Engineer: The target is a DUF1971 domain-containing protein from Alphaproteobacteria: MSDPDIQVSRAQPYRSTPIFDENSLPVALRERHDTKPGVWGLIRVLEGRLKLTILDPLYEAILEPDRPGVVIPQQPHFVTPIGAMKMQVDFYKEPPSTEP

The starting nanobody, numbered sequentially like the target, is: QVQLVESVGGLVQPGDSLRLSCAASGPKFEYYDMAWFRQVPGKEREFVSHISLRGRTSYADSVEGRFTISRDSAKRTVYLQMNTLAPEDTAAYYCAARQPQLGVPPSQQQPLSWGQGTLVTVSS

Folding the sequences together gives this model.
């Protein structure tokens, strides 16, 4: 079984945001928020870099096109652009995964 | 926030086995990946093993074949079975919780929460 640590999710999201850039990213996503119960988020960076901050406990990660961010159901977080970037959030009712 | 407490380690002889456990309390344990790290005094903390929330495991080369990670969601506990212990395995062992991540090798993923550590000494 191959190492899944470099793979992108193969599950299909039930909803996705529009693509945002550093100017169009809504304030609501730049401030503390979470997902609905049972809803996972996959934050994909299409270009550039985006900082994901998870608040409980505090955890930060720099997201890039080959390093998406996973958000657990009801996990408080926000994102911060690092310069020019494009991103999109996909929503899942199960853990995003590259394995069946 | 999740809290992690490792079992008492121990002093053992080369060739012995030892099982560590890590009890988790607090929210969201069922969503985290879990890992073990270890640290020899004066050196950086190093990756030992990882188990994803779906049960997929990985190991550092130095322990593969000898150590086994497992988890028991009902008991909110993660285990590290350490077989064929050698003096080189002497270290403080730490349980860690990790945000699920894609596209990052398990050995390179940064934990979000750590246990206090437990000392394992393998005599020479």
């Amino acid at each position: 079984m191959s190492d899944p640590d470099i793979q992108v999710s193969r599950a299909q999201p039930y909803r996705s945001t529009p693509i945002f850039d550093e100017n169009s990213l809504p304030v609501a996503l730049r401030e503390r928020h979470d997902t609905k119960p049972g809803v996972w988020g996959l934050i994909r960076v299409l270009e550039g870099r985006l900082k994901l901050t998870i608040l409980d406990p505090l955890y930060e990660a720099i997201l890039e096109p080959d390093r998406p961010g996973v958000v657990i159901p009801q996990q408080p977080h926000f994102v911060t652009p690092i310069g020019a970037m494009k991103m999109q959030v996909d929503f899942y009712k199960e853990p995003p995964s590259t394995e069946p | 926030q999740v809290q992690l407490v490792e079992s008492v380690g121990g002093l053992v002889q080369p060739g012995d086995s030892l099982r560590l456990s890590c009890a988790a309390s607090g929210p969201k344990f069922e969503y985290y990946d879990m890992a073990w790290f270890r640290q020899v005094p004066g050196k950086e903390r190093e990756f030992v093993s990882h188990i994803s929330l779906r049960g997929r495991t990985s190991y550092a080369d130095s322990v593969e074949g000898r150590f086994t990670i497992s988890r028991d969601s009902a008991k909110r506990t993660v285990y590290l079975q350490m077989n064929t212990l050698a003096p080189e395995d002497t270290a403080a062992y730490y349980c860690a919780a990790r945000q699920p991540q894609l596209g990052v090798p398990p050995s390179q993923q940064q934990p979000l929460s750590w246990g206090q550590g437990t000392l394992v000494t393998v005599s020479s």

Analyst: Every structure and outcome here is a computed prediction, not a measurement.

Engineer: What does L102N/P111Y do in CDR3?

Analyst: The modelled interface deteriorates sharply. Leu102 lies against target Val70, while Pro111 has no stable partner. The mutant cannot be placed reliably, so a lost hydrophobic contact and an altered loop shape are both possible causes.

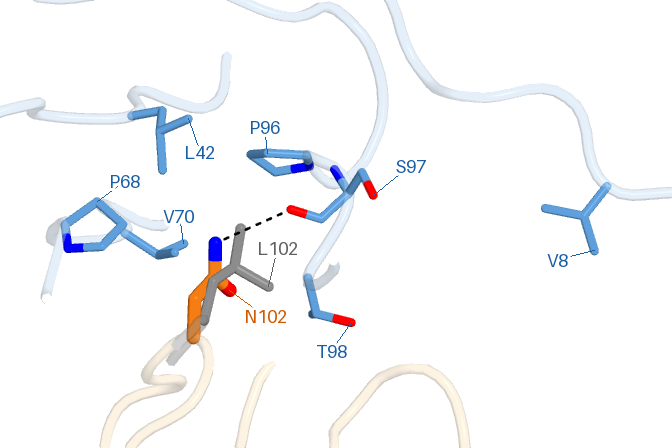
L102N near target Leu42, Pro68 and Val70, with the old side chain gray, the new one orange and target residues blue. Each close-up shows one of several predicted models, with close polar atoms joined by dashes; the text counts only contacts that most of the models share.

Engineer: And Y32G/Q110Y, in CDR1 and CDR3?

Analyst: It is predicted to bind far more weakly. Tyr32 rests on target Ile72, and Gln110 only grazes target Tyr59. Glycine removes the ring, a plausible cost, but the mutant's pose is too uncertain to tell.

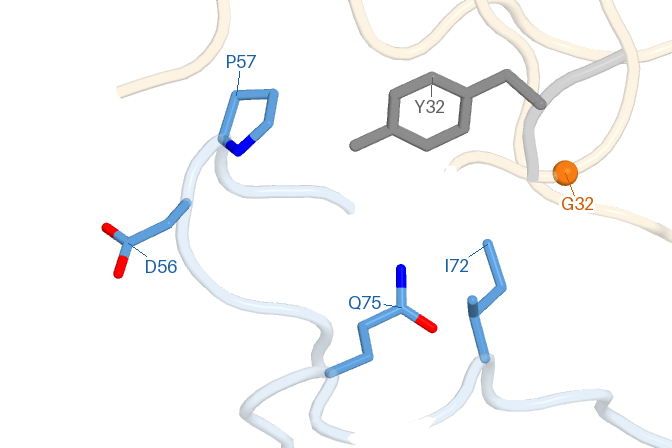
Y32G near target Asp56, Pro57, Ile72 and Gln75.

Engineer: What about R56G in CDR2?

Analyst: Computed binding is essentially unchanged, so the starting design stays. Arg56's salt bridge to target Glu99 disappears, while binder Lys28 gains a hydrogen bond to target Pro73's backbone. The bridge seems dispensable.

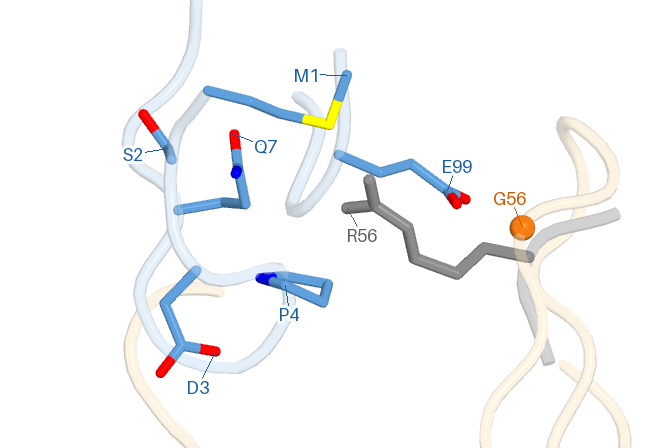
R56G near target Asp3, Pro4 and Glu99.

Engineer: How does Y31E/R56H fare?

Analyst: Computed binding goes down steeply, with no dependable pose. In CDR1, Tyr31 covers target Trp40, Ile72 and Pro73, a nonpolar patch ill suited to glutamate. Since Arg56 can be removed, I suspect Y31E, though histidine could contribute.

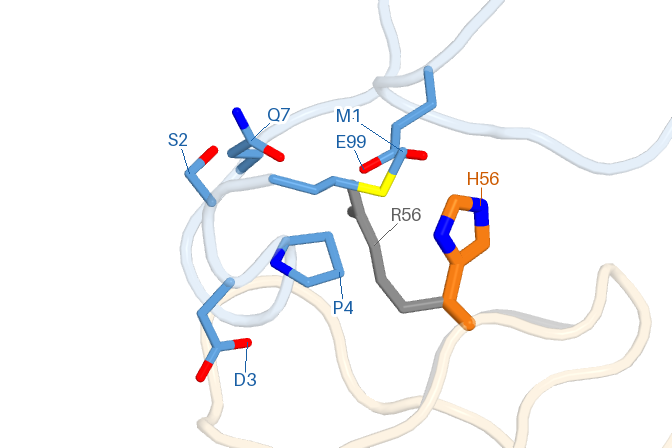
R56H near target Asp3 and Glu99, with the mutant overlaid on the earlier pose.

Engineer: What happens with Q101P/L112S in CDR3?

Analyst: This is expected to be a much weaker binder. Gln101 hydrogen-bonds to target Tyr59, and Leu112 sits against target Pro57 and Tyr59. Proline restricts the backbone and serine offers little hydrophobic surface, but without a credible pose neither explanation is established.

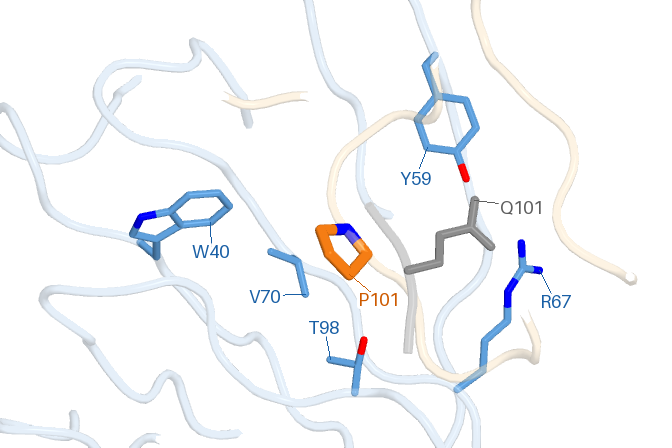
Q101P near target Tyr59, Arg67 and Val70.

Engineer: And K28R/L102Y?

Analyst: Predicted binding holds level, so neither mutation is kept. In CDR1, Arg28 retains lysine's contacts with target Ile72 and Gln75, adding a salt bridge and backbone hydrogen bond to Asp56. Tyr102 leaves target Val70 for Leu42, Pro68, Ser97 and Thr98, hydrogen-bonding to the backbone of the last two. The added contacts bring no net benefit.

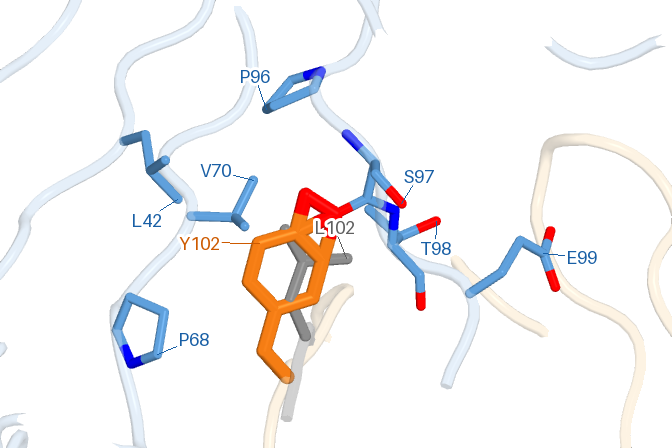
L102Y near target Leu42, Pro68, Ser97 and Thr98.

Engineer: What does K28Y/Q101I give?

Analyst: The modelled interface deteriorates. Tyr28 keeps target Ile72 but loses Gln75, and Ile101 merely brushes target Tyr59, unable to hydrogen-bond as glutamine does. Either loss could matter.

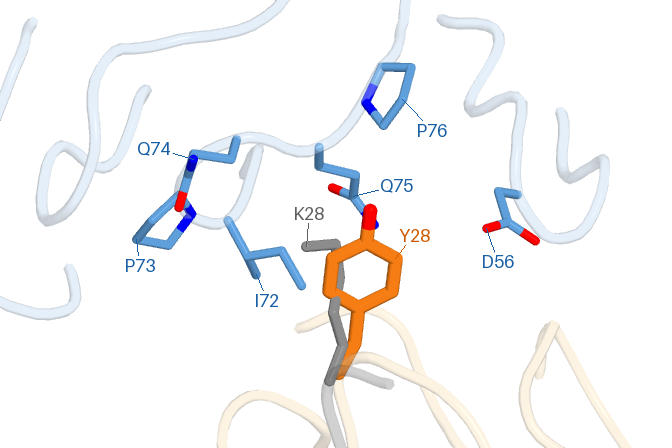
K28Y near target Asp56, Ile72 and Gln75.

Engineer: How about L102F/G103T in CDR3?

Analyst: Computed binding hardly moves, and the starting design remains the best design so far. Phe102 trades target Val70 for Pro68, Thr98 and Glu99. Thr103, like glycine, only skims the target loop around Asp66. Position 102 apparently accommodates various bulky side chains.

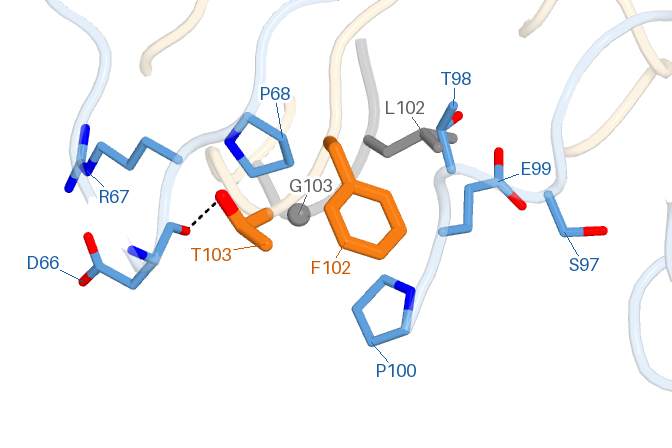
L102F/G103T near target Asp66, Pro68, Thr98 and Glu99.

Engineer: What about Q99N, also in CDR3?

Analyst: It is predicted to bind more tightly and becomes the best design so far. Asn99 preserves glutamine's hydrogen bonds to target Gln75 and the Val70 backbone, while giving up contact with Ile54 and Tyr59. Binder Pro100 shifts from target Ile72 toward Trp40, Leu102 reaches target Pro96, and Gln101 loses its bond to target Tyr59. The shorter amide may let the loop settle better.

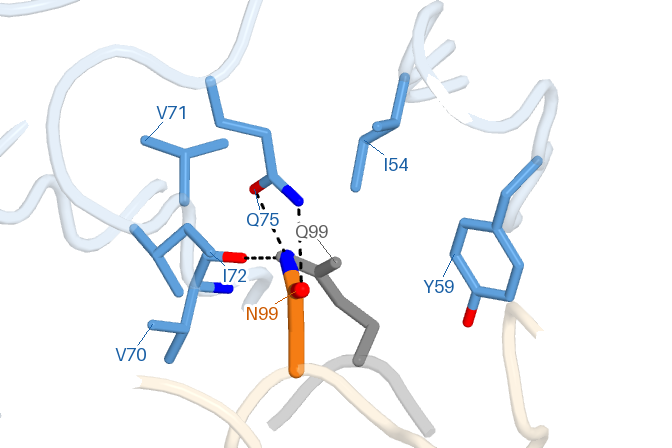
Q99N near target Ile54, Tyr59, Val70 and Gln75.

Engineer: On that background, what does K28R/G103Y do?

Analyst: Computed binding goes up, and both mutations carry forward. Lys28 here touches target Ile72 and Gln74. Arginine's broad, charged tip adds a salt bridge to Asp56 and hydrogen bonds to the Asp56 and Gln74 backbones, while its side chain lies along Ile72 and Gln75. Tyr103 sets a ring against target Pro68, where glycine offers nothing. This pair alone cannot apportion the credit.

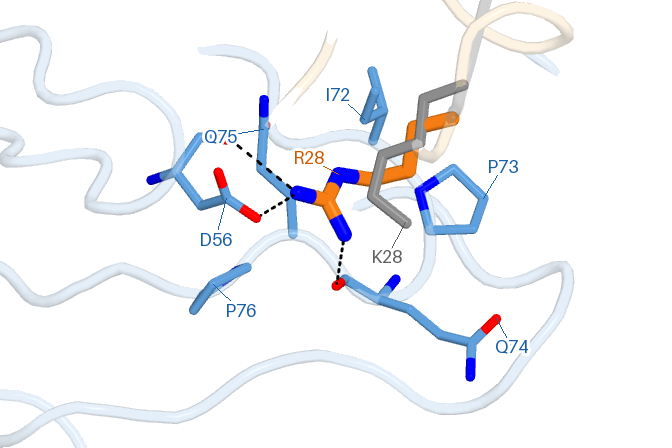
K28R near target Asp56, Ile72, Gln74 and Gln75.

Engineer: And Q110R/S113K, late in CDR3?

Analyst: The modelled interface improves, making this the best design so far. Arg110 keeps glutamine's contact with target Tyr59 and adds a hydrogen bond to Glu60's backbone. Lys113 rests on target Pro57, which serine scarcely reaches. Longer side chains plausibly help, though neither mutation is isolated.

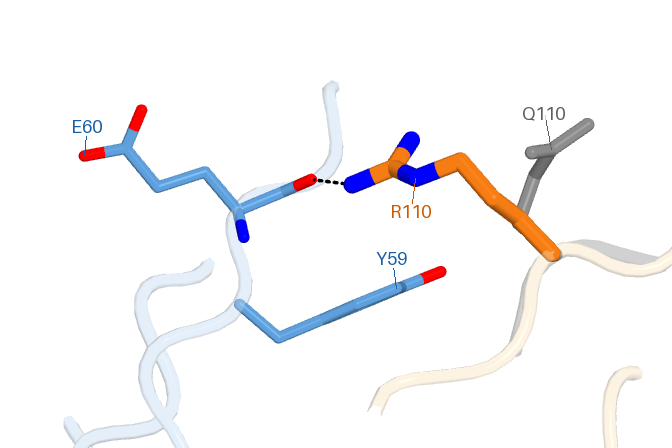
Q110R beside target Tyr59 and Glu60.

Engineer: What follows from R28V?

Analyst: The mutant is expected to be a far weaker binder. Valine loses all of arginine's contacts, including the salt bridge to target Asp56, and binder Arg110 comes away from target Tyr59. A short, nonpolar side chain seems unable to anchor this site.

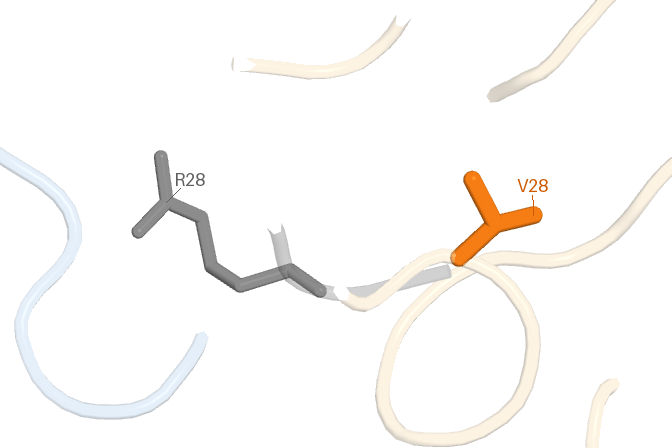
R28V, with the old binder overlaid on the new pose and no target residue near enough to draw.

Engineer: And R28M?

Analyst: Computed binding goes down, though less than with valine. Methionine only grazes target Gln74, and binder Gln1 loses its backbone hydrogen bond to target Asp56. Length alone apparently cannot replace arginine's charge and hydrogen bonding, so Arg28 stays.

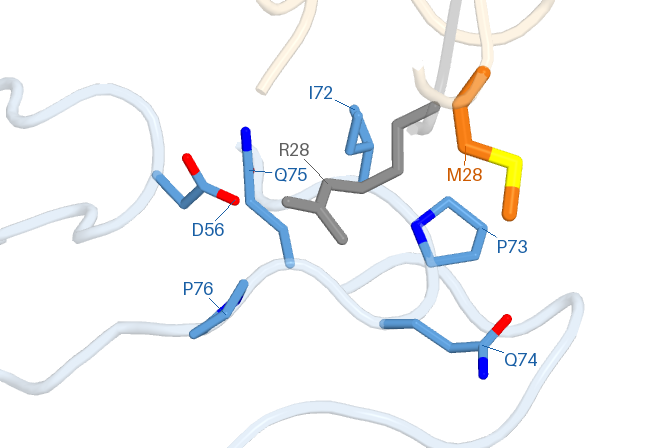
R28M near target Asp56, Gln74 and Gln75.

Engineer: How does Y31F/R98V compare?

Analyst: It is predicted to bind about equally well and is not adopted. Phe31 covers target Trp40, Ile72 and Pro73 just as tyrosine does, suggesting the ring matters more than the hydroxyl. CDR3 position 98 has no lasting target contact either way.

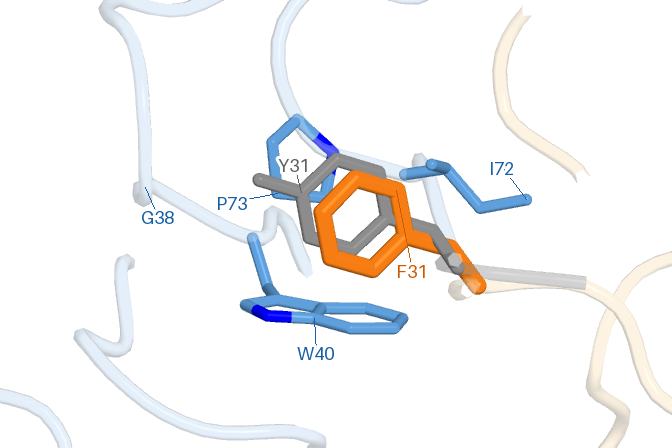
Y31F near target Trp40, Ile72 and Pro73.

Engineer: What about Y32N?

Analyst: The modelled interface deteriorates greatly. Asparagine hardly reaches target Ile72, where tyrosine sits firmly, and binder Gln1 again loses its bond to target Asp56. This lone mutation suggests the ring is important, consistent with the earlier Y32G pair.

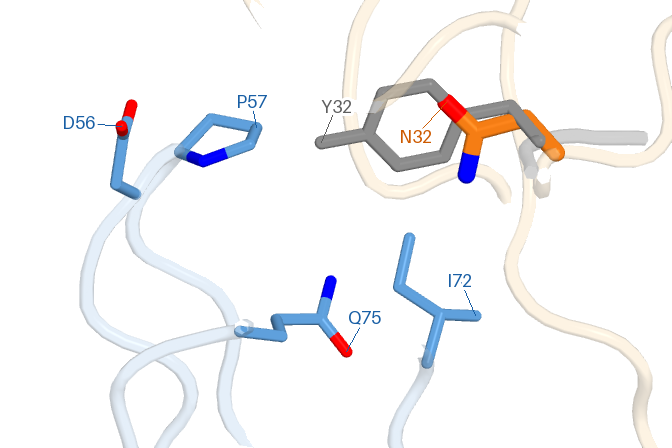
Y32N near target Asp56, Pro57 and Ile72.

Engineer: And Q109R/L112I in CDR3?

Analyst: It is predicted to bind more weakly. Position 109 makes no stable target contact before or after. Ile112 keeps leucine's contacts with target Pro57 and Tyr59 and adds Ile54, while binder Arg54 loses target Pro95. These contacts do not clearly explain the decline.

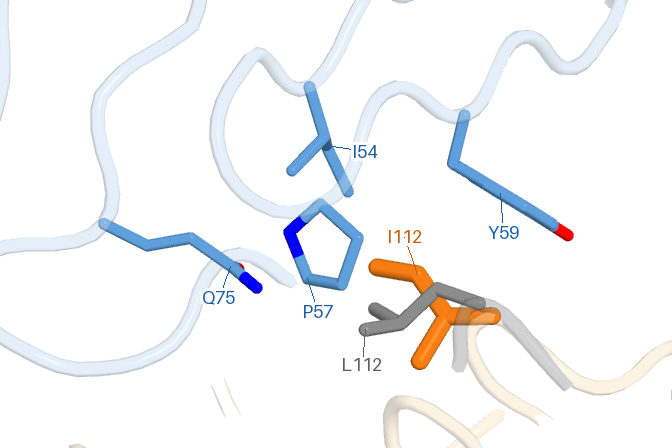
L112I near target Ile54, Pro57 and Tyr59.

Engineer: What does N99S/P106K do?

Analyst: Computed binding goes down. Ser99 loses asparagine's hydrogen bonds to target Val70 and Gln75, probably because it is too short. Lys106 forms a salt bridge to target Glu99, where proline has no partner, but the pair is still a net loss.

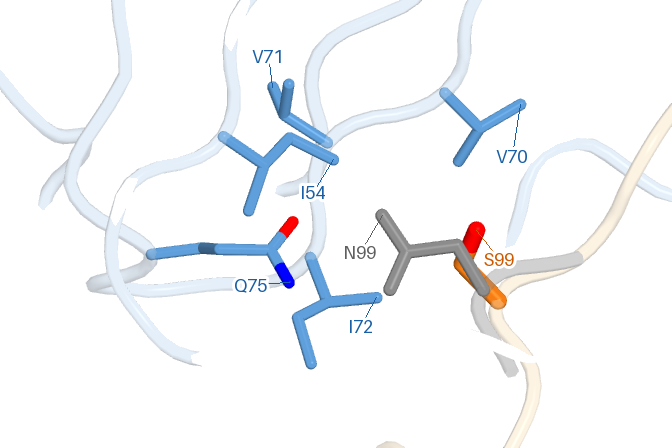
N99S near target Val70, Ile72 and Gln75.

Engineer: Which design is best overall?

Analyst: The one carrying K28R/Q99N/G103Y/Q110R/S113K, which has a confidently modelled interface and is expected to be a much stronger binder than the starting design: QVQLVESVGGLVQPGDSLRLSCAASGPRFEYYDMAWFRQVPGKEREFVSHISLRGRTSYADSVEGRFTISRDSAKRTVYLQMNTLAPEDTAAYYCAARNPQLYVPPSQQRPLKWGQGTLVTVSS

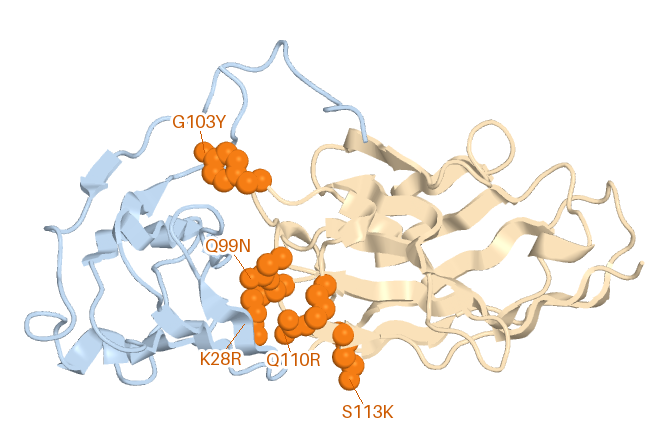
The final complex, with the target pale blue, the binder pale orange and side chains that differ from the start as orange spheres.

Engineer: What does this target want from a binder?

Analyst: The predictions favor arginine at binder position 28, engaging target Asp56 and Gln74, and asparagine at 99, bonding to target Val70 and Gln75. They favor aromatic rings at 31 and 32, over the target patch formed by Trp40, Ile72 and Pro73.

Evidence from paired mutations is less certain. It supports a bulky residue at binder position 102, tyrosine at 103 against target Pro68, and Arg110, Leu112 and Lys113 along target Pro57 to Glu60.

The predictions argue against valine or methionine at binder position 28, small or polar replacements for the CDR1 rings, and probably serine at 99. Salt bridges to target Glu99 show no clear benefit, and extra contacts alone do not ensure tighter predicted binding.